# Mutations at a minibinder's interface with TusB

A lone tryptophan, next to last in the chain, marks the binding site on TusB, a sulfurtransferase complex subunit from Oceanospirillaceae. The site comprises the strand bearing this residue and the preceding helix.

Target sequence: MTLHTINKTPAESGALKDCLSALSEGDALILIENAVYAAMPAYAELFTRLPGSVQGYLLDADAQARGLQDLNPDFRVIDYDGFVELSCRYQKVVSWF

Starting minibinder sequence: GPPHEYVPIPVKVDGKTYLVLIPVEEIDPDDKAKEIKAVRKGDRAVVRLILESGKVVEVIVKL

Backbone model:
Amino acid sequence: MTLHTINKTPAESGALKDCLSALSEGDALILIENAVYAAMPAYAELFTRLPGSVQGYLLDADAQARGLQDLNPDFRVIDYDGFVELSCRYQKVVSWF
Amino acid sequence: GPPHEYVPIPVKVDGKTYLVLIPVEEIDPDDKAKEIKAVRKGDRAVVRLILESGKVVEVIVKL
Repeated sequence: MTLHTINKTPAESGALKDCLSALSEGDALILIENAVYAAMPAYAELFTRLPGSVQGYLLDADAQARGLQDLNPDFRVIDYDGFVELSCRYQKVVSWF
Repeated sequence: GPPHEYVPIPVKVDGKTYLVLIPVEEIDPDDKAKEIKAVRKGDRAVVRLILESGKVVEVIVKL
């Protein structure tokens, strides 16, 4: 099982699209830095086909720094300590760029 | 482009836990850490991992 980390919006690169195509059952996805914009309602369609076992996360600090509100409720908002804890549940972390 | 793959290691330095990401080329994810030691040197920590196999991995991380 793998934790997938994305730091770019779909407008910046194909990283999120590539990540979504590579997900396996039981994986997790975390949006960090600019990628937190993908949790806005305009991008919700990207995540409708996620396997039910794949949980999405986003970093609170990155969302707060960008003034984001009313984000996709399917994403769990976590802090840095939560990110450390989450990462250690997985054998590997994969960074998409 | 192809993604970068890491093994996540939690390391406590001065009571705070940091996430250390070690490239899979440098550590076997199945060779579990037996002992983890970190020594703070200014804005960095020297992290030494002793693995179950007896292998030693040493990395420097910015705090």

The 63-residue binder pairs its first strand with that target strand and lays its second strand against the helix. Below, residues numbered 80 to 97 belong to the target and all others to the binder. All structures and outcomes are computational predictions, not laboratory measurements. Each candidate is made from, and compared with, the best design so far.

## E5G and D30N

E5, in the binder's first strand, forms a salt bridge with target K92, while loop residue D30 hydrogen-bonds to target Q91. The double mutation ranks far lower and is dropped. No reliable binding pose emerges. Glycine may loosen the pairing strand, but the two effects cannot be separated.

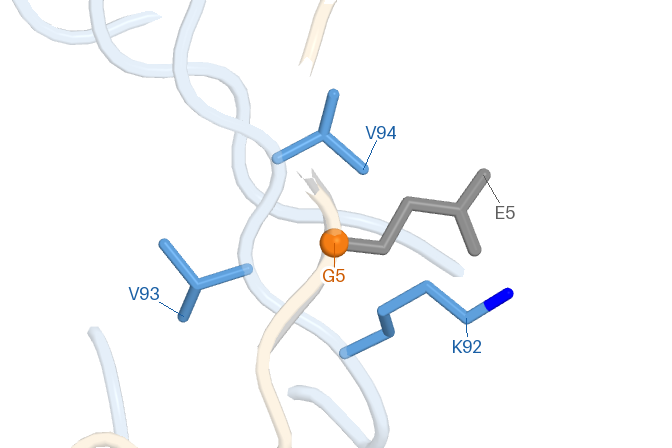
E5G beside target K92, V93 and V94, with the old side chain gray, the new residue orange and target residues blue. Each close-up shows one of several predicted models, with close polar atoms joined by dashes; the description keeps to bonds found in a majority of the models.

## L21T

L21, in the second strand, rests against target V93. Threonine is predicted to impair binding, so leucine stays. T21 makes no consistent target contact, probably because it is too short and polar to cover the valine.

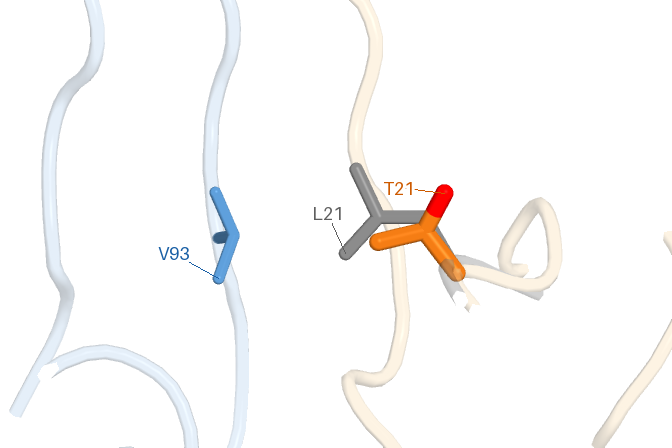
L21T beside target V93.

## Y6E and P8A

In the first strand, Y6 pairs its backbone with target V93, and P8 nestles against S87, K92 and V93. Predicted affinity decreases sharply, and the candidate is set aside. Its placement on the target is uncertain. Losing the proline ring may cost both packing and rigidity, although glutamate could also contribute.

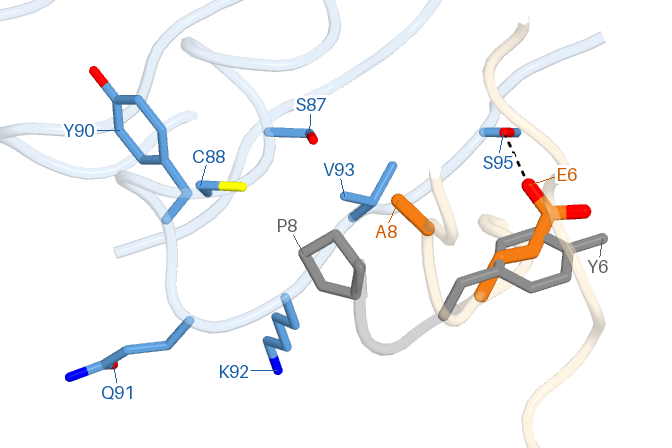
P8A and Y6E with target S87, C88, Y90, Q91, K92, V93 and S95.

## P8R and L21Y

P8 and L21 both touch target V93, from different binder strands. Replacing them is expected to reduce affinity greatly, and both originals remain. The binder finds no dependable pose, perhaps because one or both larger side chains crowd the space around V93.

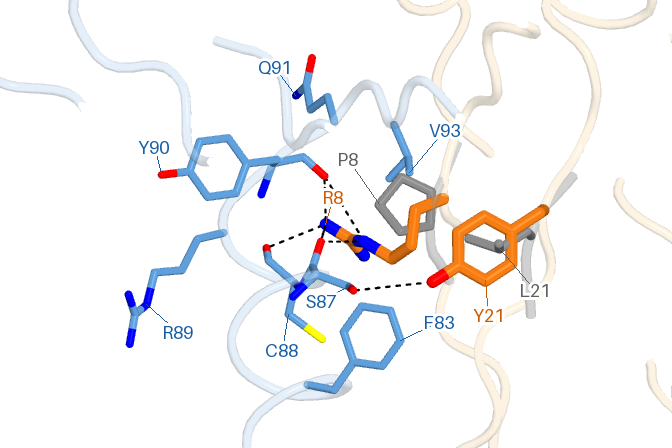
P8R and L21Y with target F83, S87 through Q91, and V93.

## H4K

H4, early in the first strand, shares a backbone hydrogen bond with target S95 and leans on F97. The lysine candidate ranks higher and becomes the best design so far. K4 makes the same contacts, which leaves the gain unexplained.

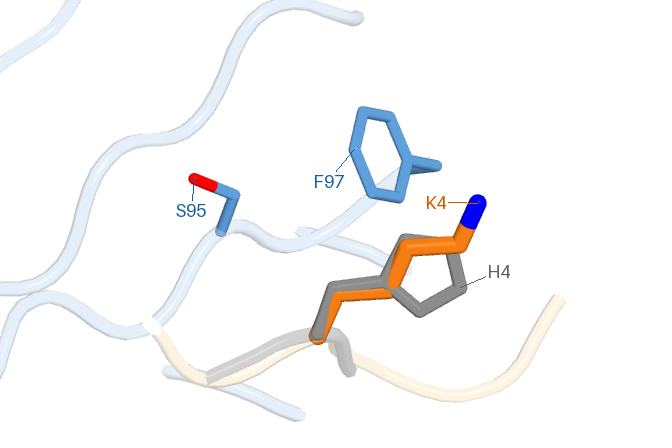
H4K beside target S95 and F97.

## K4R

Arginine replaces the lysine that meets target S95 and F97. Predicted affinity is essentially unchanged, and K4 stays. R4 preserves both interactions, as seems reasonable for another long, positively charged residue.

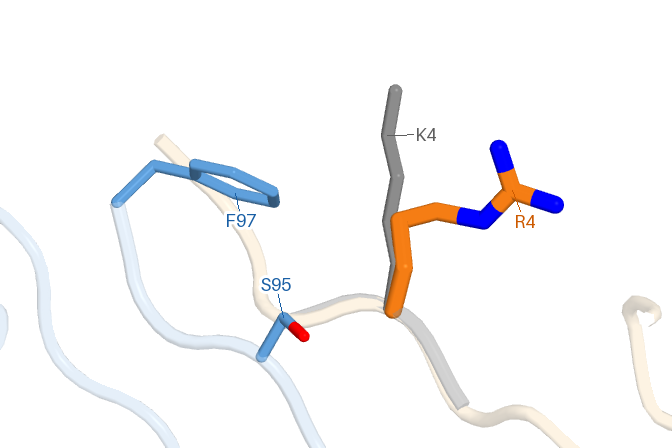
K4R beside target S95 and F97.

## Y6F

This mutation removes the hydroxyl from Y6, whose backbone bonds to target V93. The candidate ranks about level and is not adopted. F6 keeps the backbone bond, suggesting that the hydroxyl adds little.

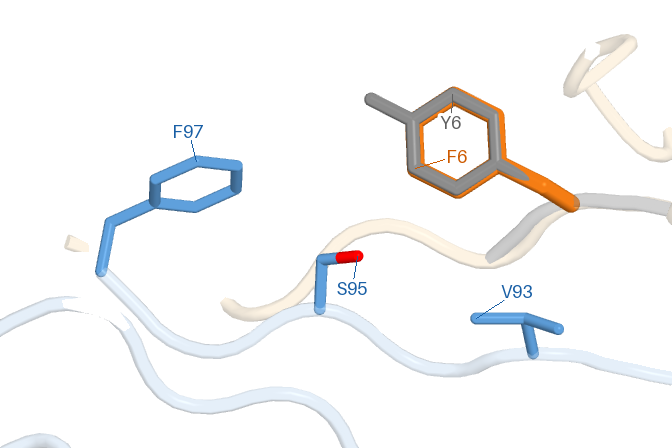
Y6F with target V93, S95 and F97.

## E5D

E5 forms its salt bridge with target K92 and, in the current design, also touches V94. Shortening it to aspartate gives a much poorer predicted binder, which is discarded. No convincing pose remains despite the conserved charge. Aspartate's low preference for strands may be responsible, possibly along with poorer packing.

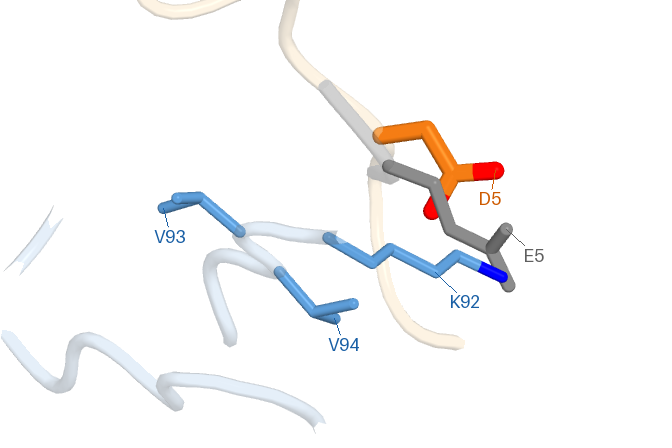
E5D with target K92, V93 and V94.

## L19P

L19, in the second strand, hydrogen-bonds through its backbone to target Y80 and lies against F83 and S87. Proline ranks lower and is not kept. P19 instead touches V84, S87 and C88, and the Y80 bond disappears, plausibly because proline lacks an amide hydrogen and distorts strands. The wider interface shifts too: P8 trades S87 for Q91, Y6 packs against V93, and binder K16 gains a salt bridge with target D81.

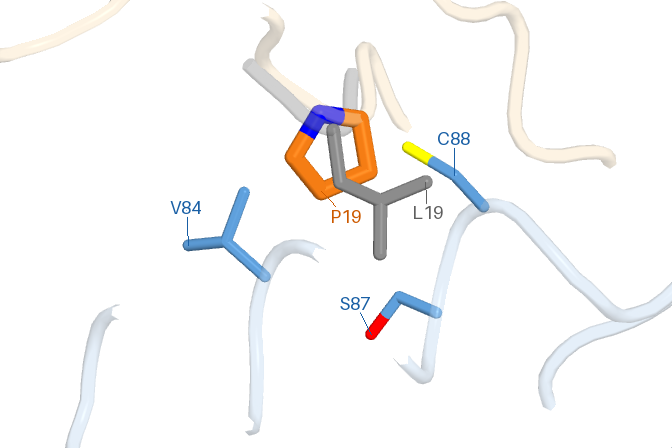
L19P with target V84, S87 and C88, the old binder superimposed on the new pose.

## V7M and Y18S

V7 in the first strand only grazes target Q91, as Y18 in the second does Y80 and V84. Together the mutations are predicted to impair binding, and neither is retained. Both new residues remain peripheral, so the contacts offer no explanation. An effect on the binder's own fold is possible.

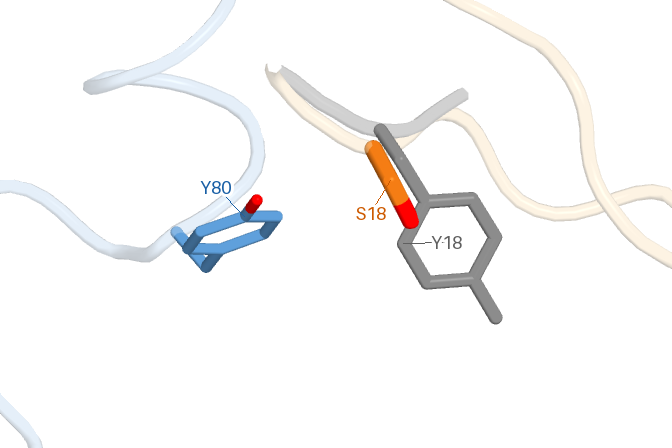
Y18S beside target Y80.

## P10K

P10, further along the first strand, touches C88 on the target helix. With lysine, predicted affinity increases, and the mutation is carried forward. K10 lies along V84 and E85 and forms a salt bridge with E85, while P8 picks up C88 and binder P29 gains contact with K92. Lysine probably suits this spot because its hydrocarbon stem covers the valine while its charged tip reaches the glutamate.

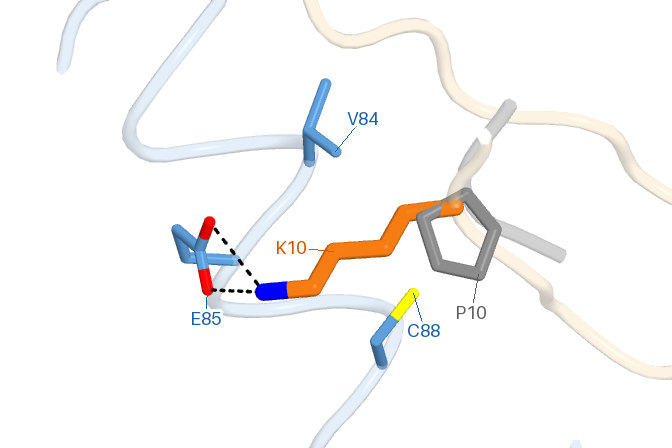
P10K with target V84, E85 and C88.

## K4A

K4 pairs with target S95 and contacts the ring of F97. Trimming it to alanine leaves the ranking about the same, and lysine is retained. A4 loses F97 but keeps the backbone bond, which suggests that neither the ring contact nor a positive charge is essential here.

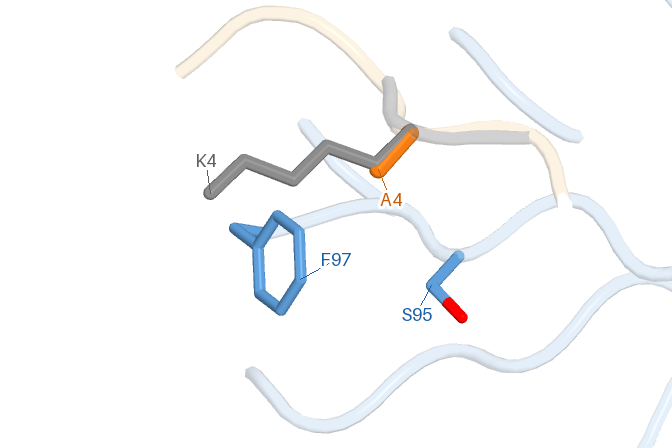
K4A beside target S95 and F97.

## E5T and I9Y

Both mutations fall in the first strand, where E5 bridges to target K92 and touches V94, and I9 merely brushes C88. The pair is expected to enhance affinity, making this the best design so far. T5 packs against K92 and V94 without a salt bridge, and Y9 still hardly meets C88. Threonine's branched side chain favors strands, unlike glycine or aspartate, and may steady the pairing. Neither mutation is tested alone, however, so the credit cannot be assigned.

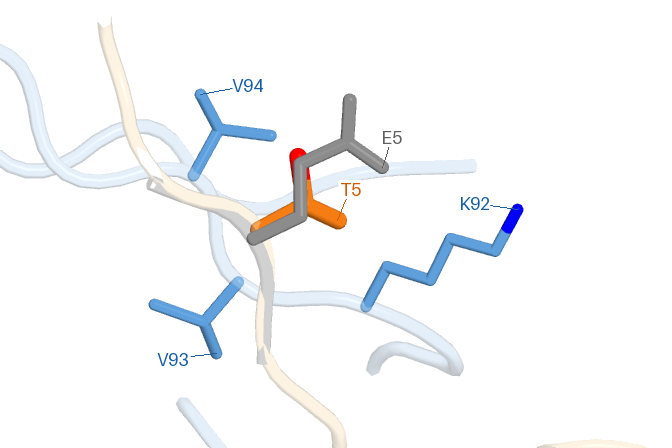
E5T with target K92, V93 and V94.

## P3D

P3, in the loop before the first strand, sits against target V94 and the tryptophan, W96. The aspartate candidate is a poorer predicted binder, so proline stays. D3 exchanges that packing for a backbone bond with S95. Binder P2 now meets W96, and K4 gains a backbone hydrogen bond to S95 but loses F97. A charged group probably suits this nonpolar patch less well than a proline ring.

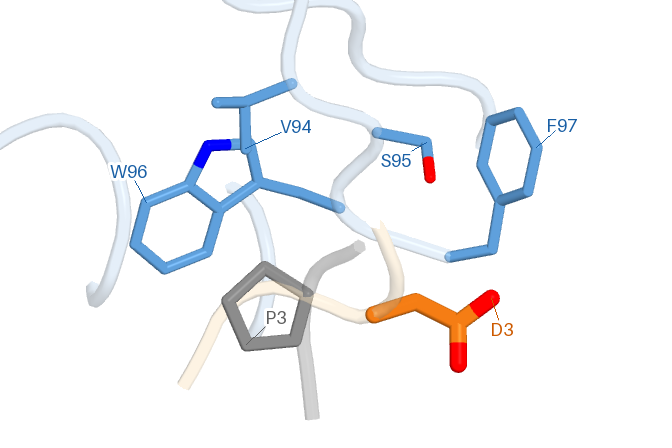
P3D with target V94, S95, W96 and F97.

## L19Y

L19 now contacts target F83, V84 and S87, in addition to its backbone bond with Y80. Tyrosine is predicted to impair binding severely and is rejected. Y19 keeps V84 and S87 and hydrogen-bonds to the latter, but loses Y80 and F83. K10 also leaves V84 and L21 leaves V93, although the P29 backbone gains a bond to Q91. The bulky ring may wedge the binder away from the helix.

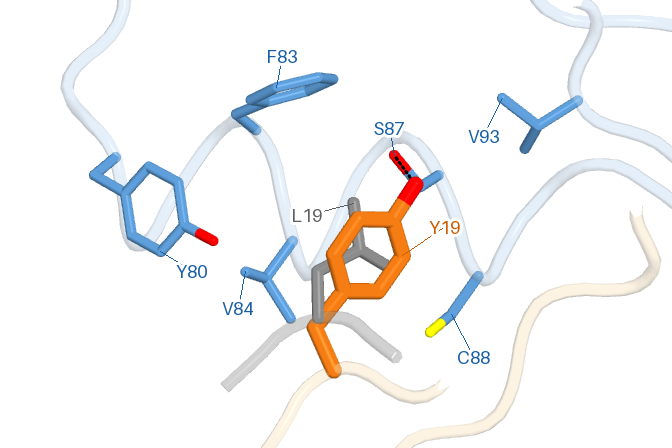
L19Y with target Y80, F83, V84, S87, C88 and V93.

## G1A and L19F

G1, at the binder's tip, scarcely reaches target F97, whereas L19 is seated against the helix. This candidate ranks far lower, and neither mutation is kept. A1 now contacts F97 and F19 retains F83, V84 and S87, but the Y80 bond and the contact between K10 and V84 vanish. The resemblance to L19Y points to ring bulk, although a contribution from G1A cannot be excluded.

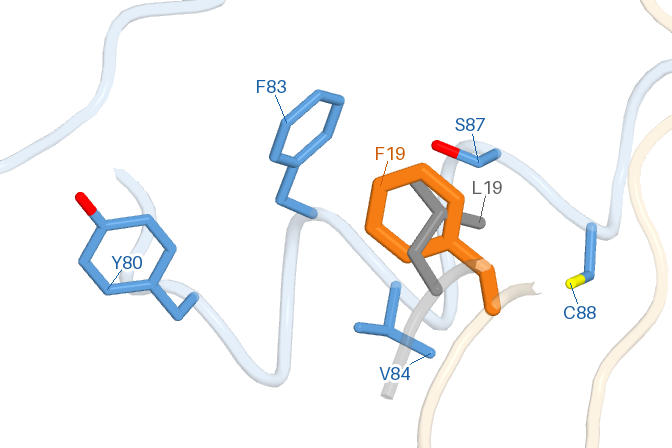
L19F with target Y80, F83, V84, S87 and C88.

## Y6F alongside T5, Y9 and K10

Y6, still paired with target V93, again becomes phenylalanine, now with different neighbors. Predicted affinity holds roughly steady, and tyrosine remains. The backbone bond persists, again implying little role for the hydroxyl.

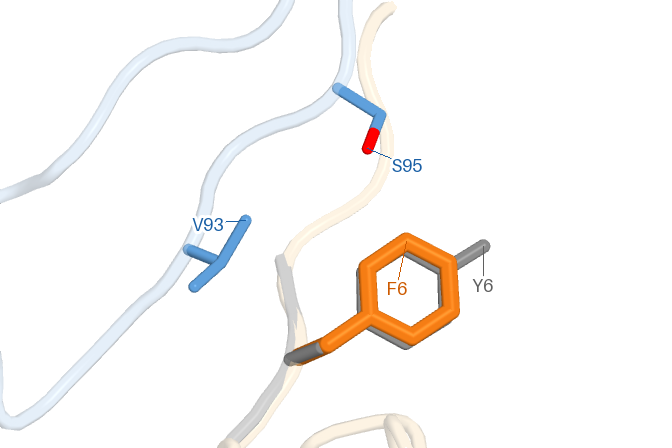
Y6F beside target V93 and S95.

## Y6N and D30T

Y6 supplies the backbone bond to target V93, and D30 a hydrogen bond from its loop to Q91. Changing both makes no appreciable difference to the ranking, so the best design so far stands. N6 maintains the pairing, while T30 only skims Q91. Neither the aromatic ring nor the loop's hydrogen bond appears indispensable in this setting.

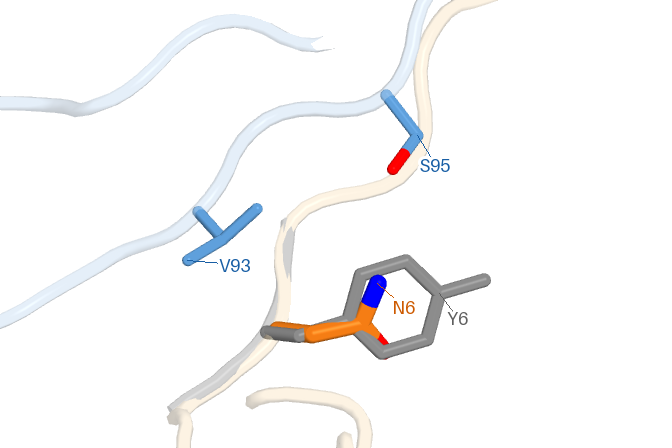
Y6N beside target V93 and S95.

## The resulting design

The best design overall carries H4K, E5T, I9Y and P10K. It ranks far higher than the starting design, and its interface is predicted with confidence.

Final sequence: GPPKTYVPYKVKVDGKTYLVLIPVEEIDPDDKAKEIKAVRKGDRAVVRLILESGKVVEVIVKL

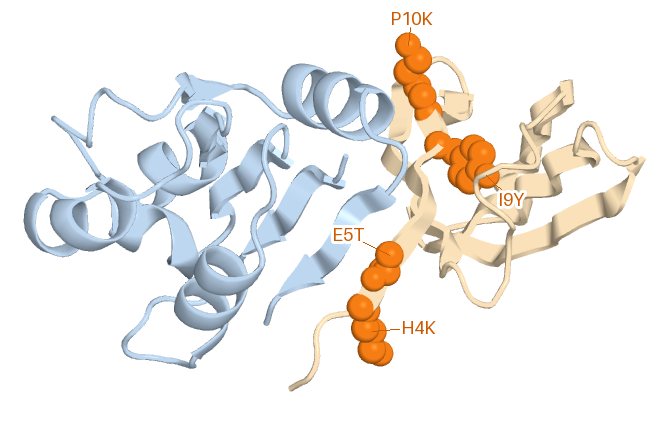
The whole final complex, with the target pale blue, the binder pale orange and side chains that differ from the start as orange spheres.

## What TusB wants from a binder

The predictions favor a binder strand whose backbone pairs with target S95 and V93 through positions 4 and 6. Side chains there have some freedom. Lysine ranks above histidine at position 4, with arginine and alanine comparable to lysine, and position 6 accepts tyrosine, phenylalanine or, alongside T30, asparagine. Between them, threonine at position 5, tested only together with Y9, covers K92 and V94 without needing a salt bridge.

Around this pairing, the predictions favor compact nonpolar residues: P3 against V94 and W96, P8 between the target's helix and strand, and L21 against V93. On the helix, they favor leucine at position 19, which fits against F83, V84 and S87 while preserving the backbone bond to Y80, and lysine at position 10, which reaches E85.

They disfavor aspartate at position 3 or 5, threonine at 21, and proline or tyrosine at 19, where phenylalanine is probably unsuitable too. Glycine at 5, replacements for P8, and V7M with Y18S also warrant caution, although that evidence comes only from paired mutations.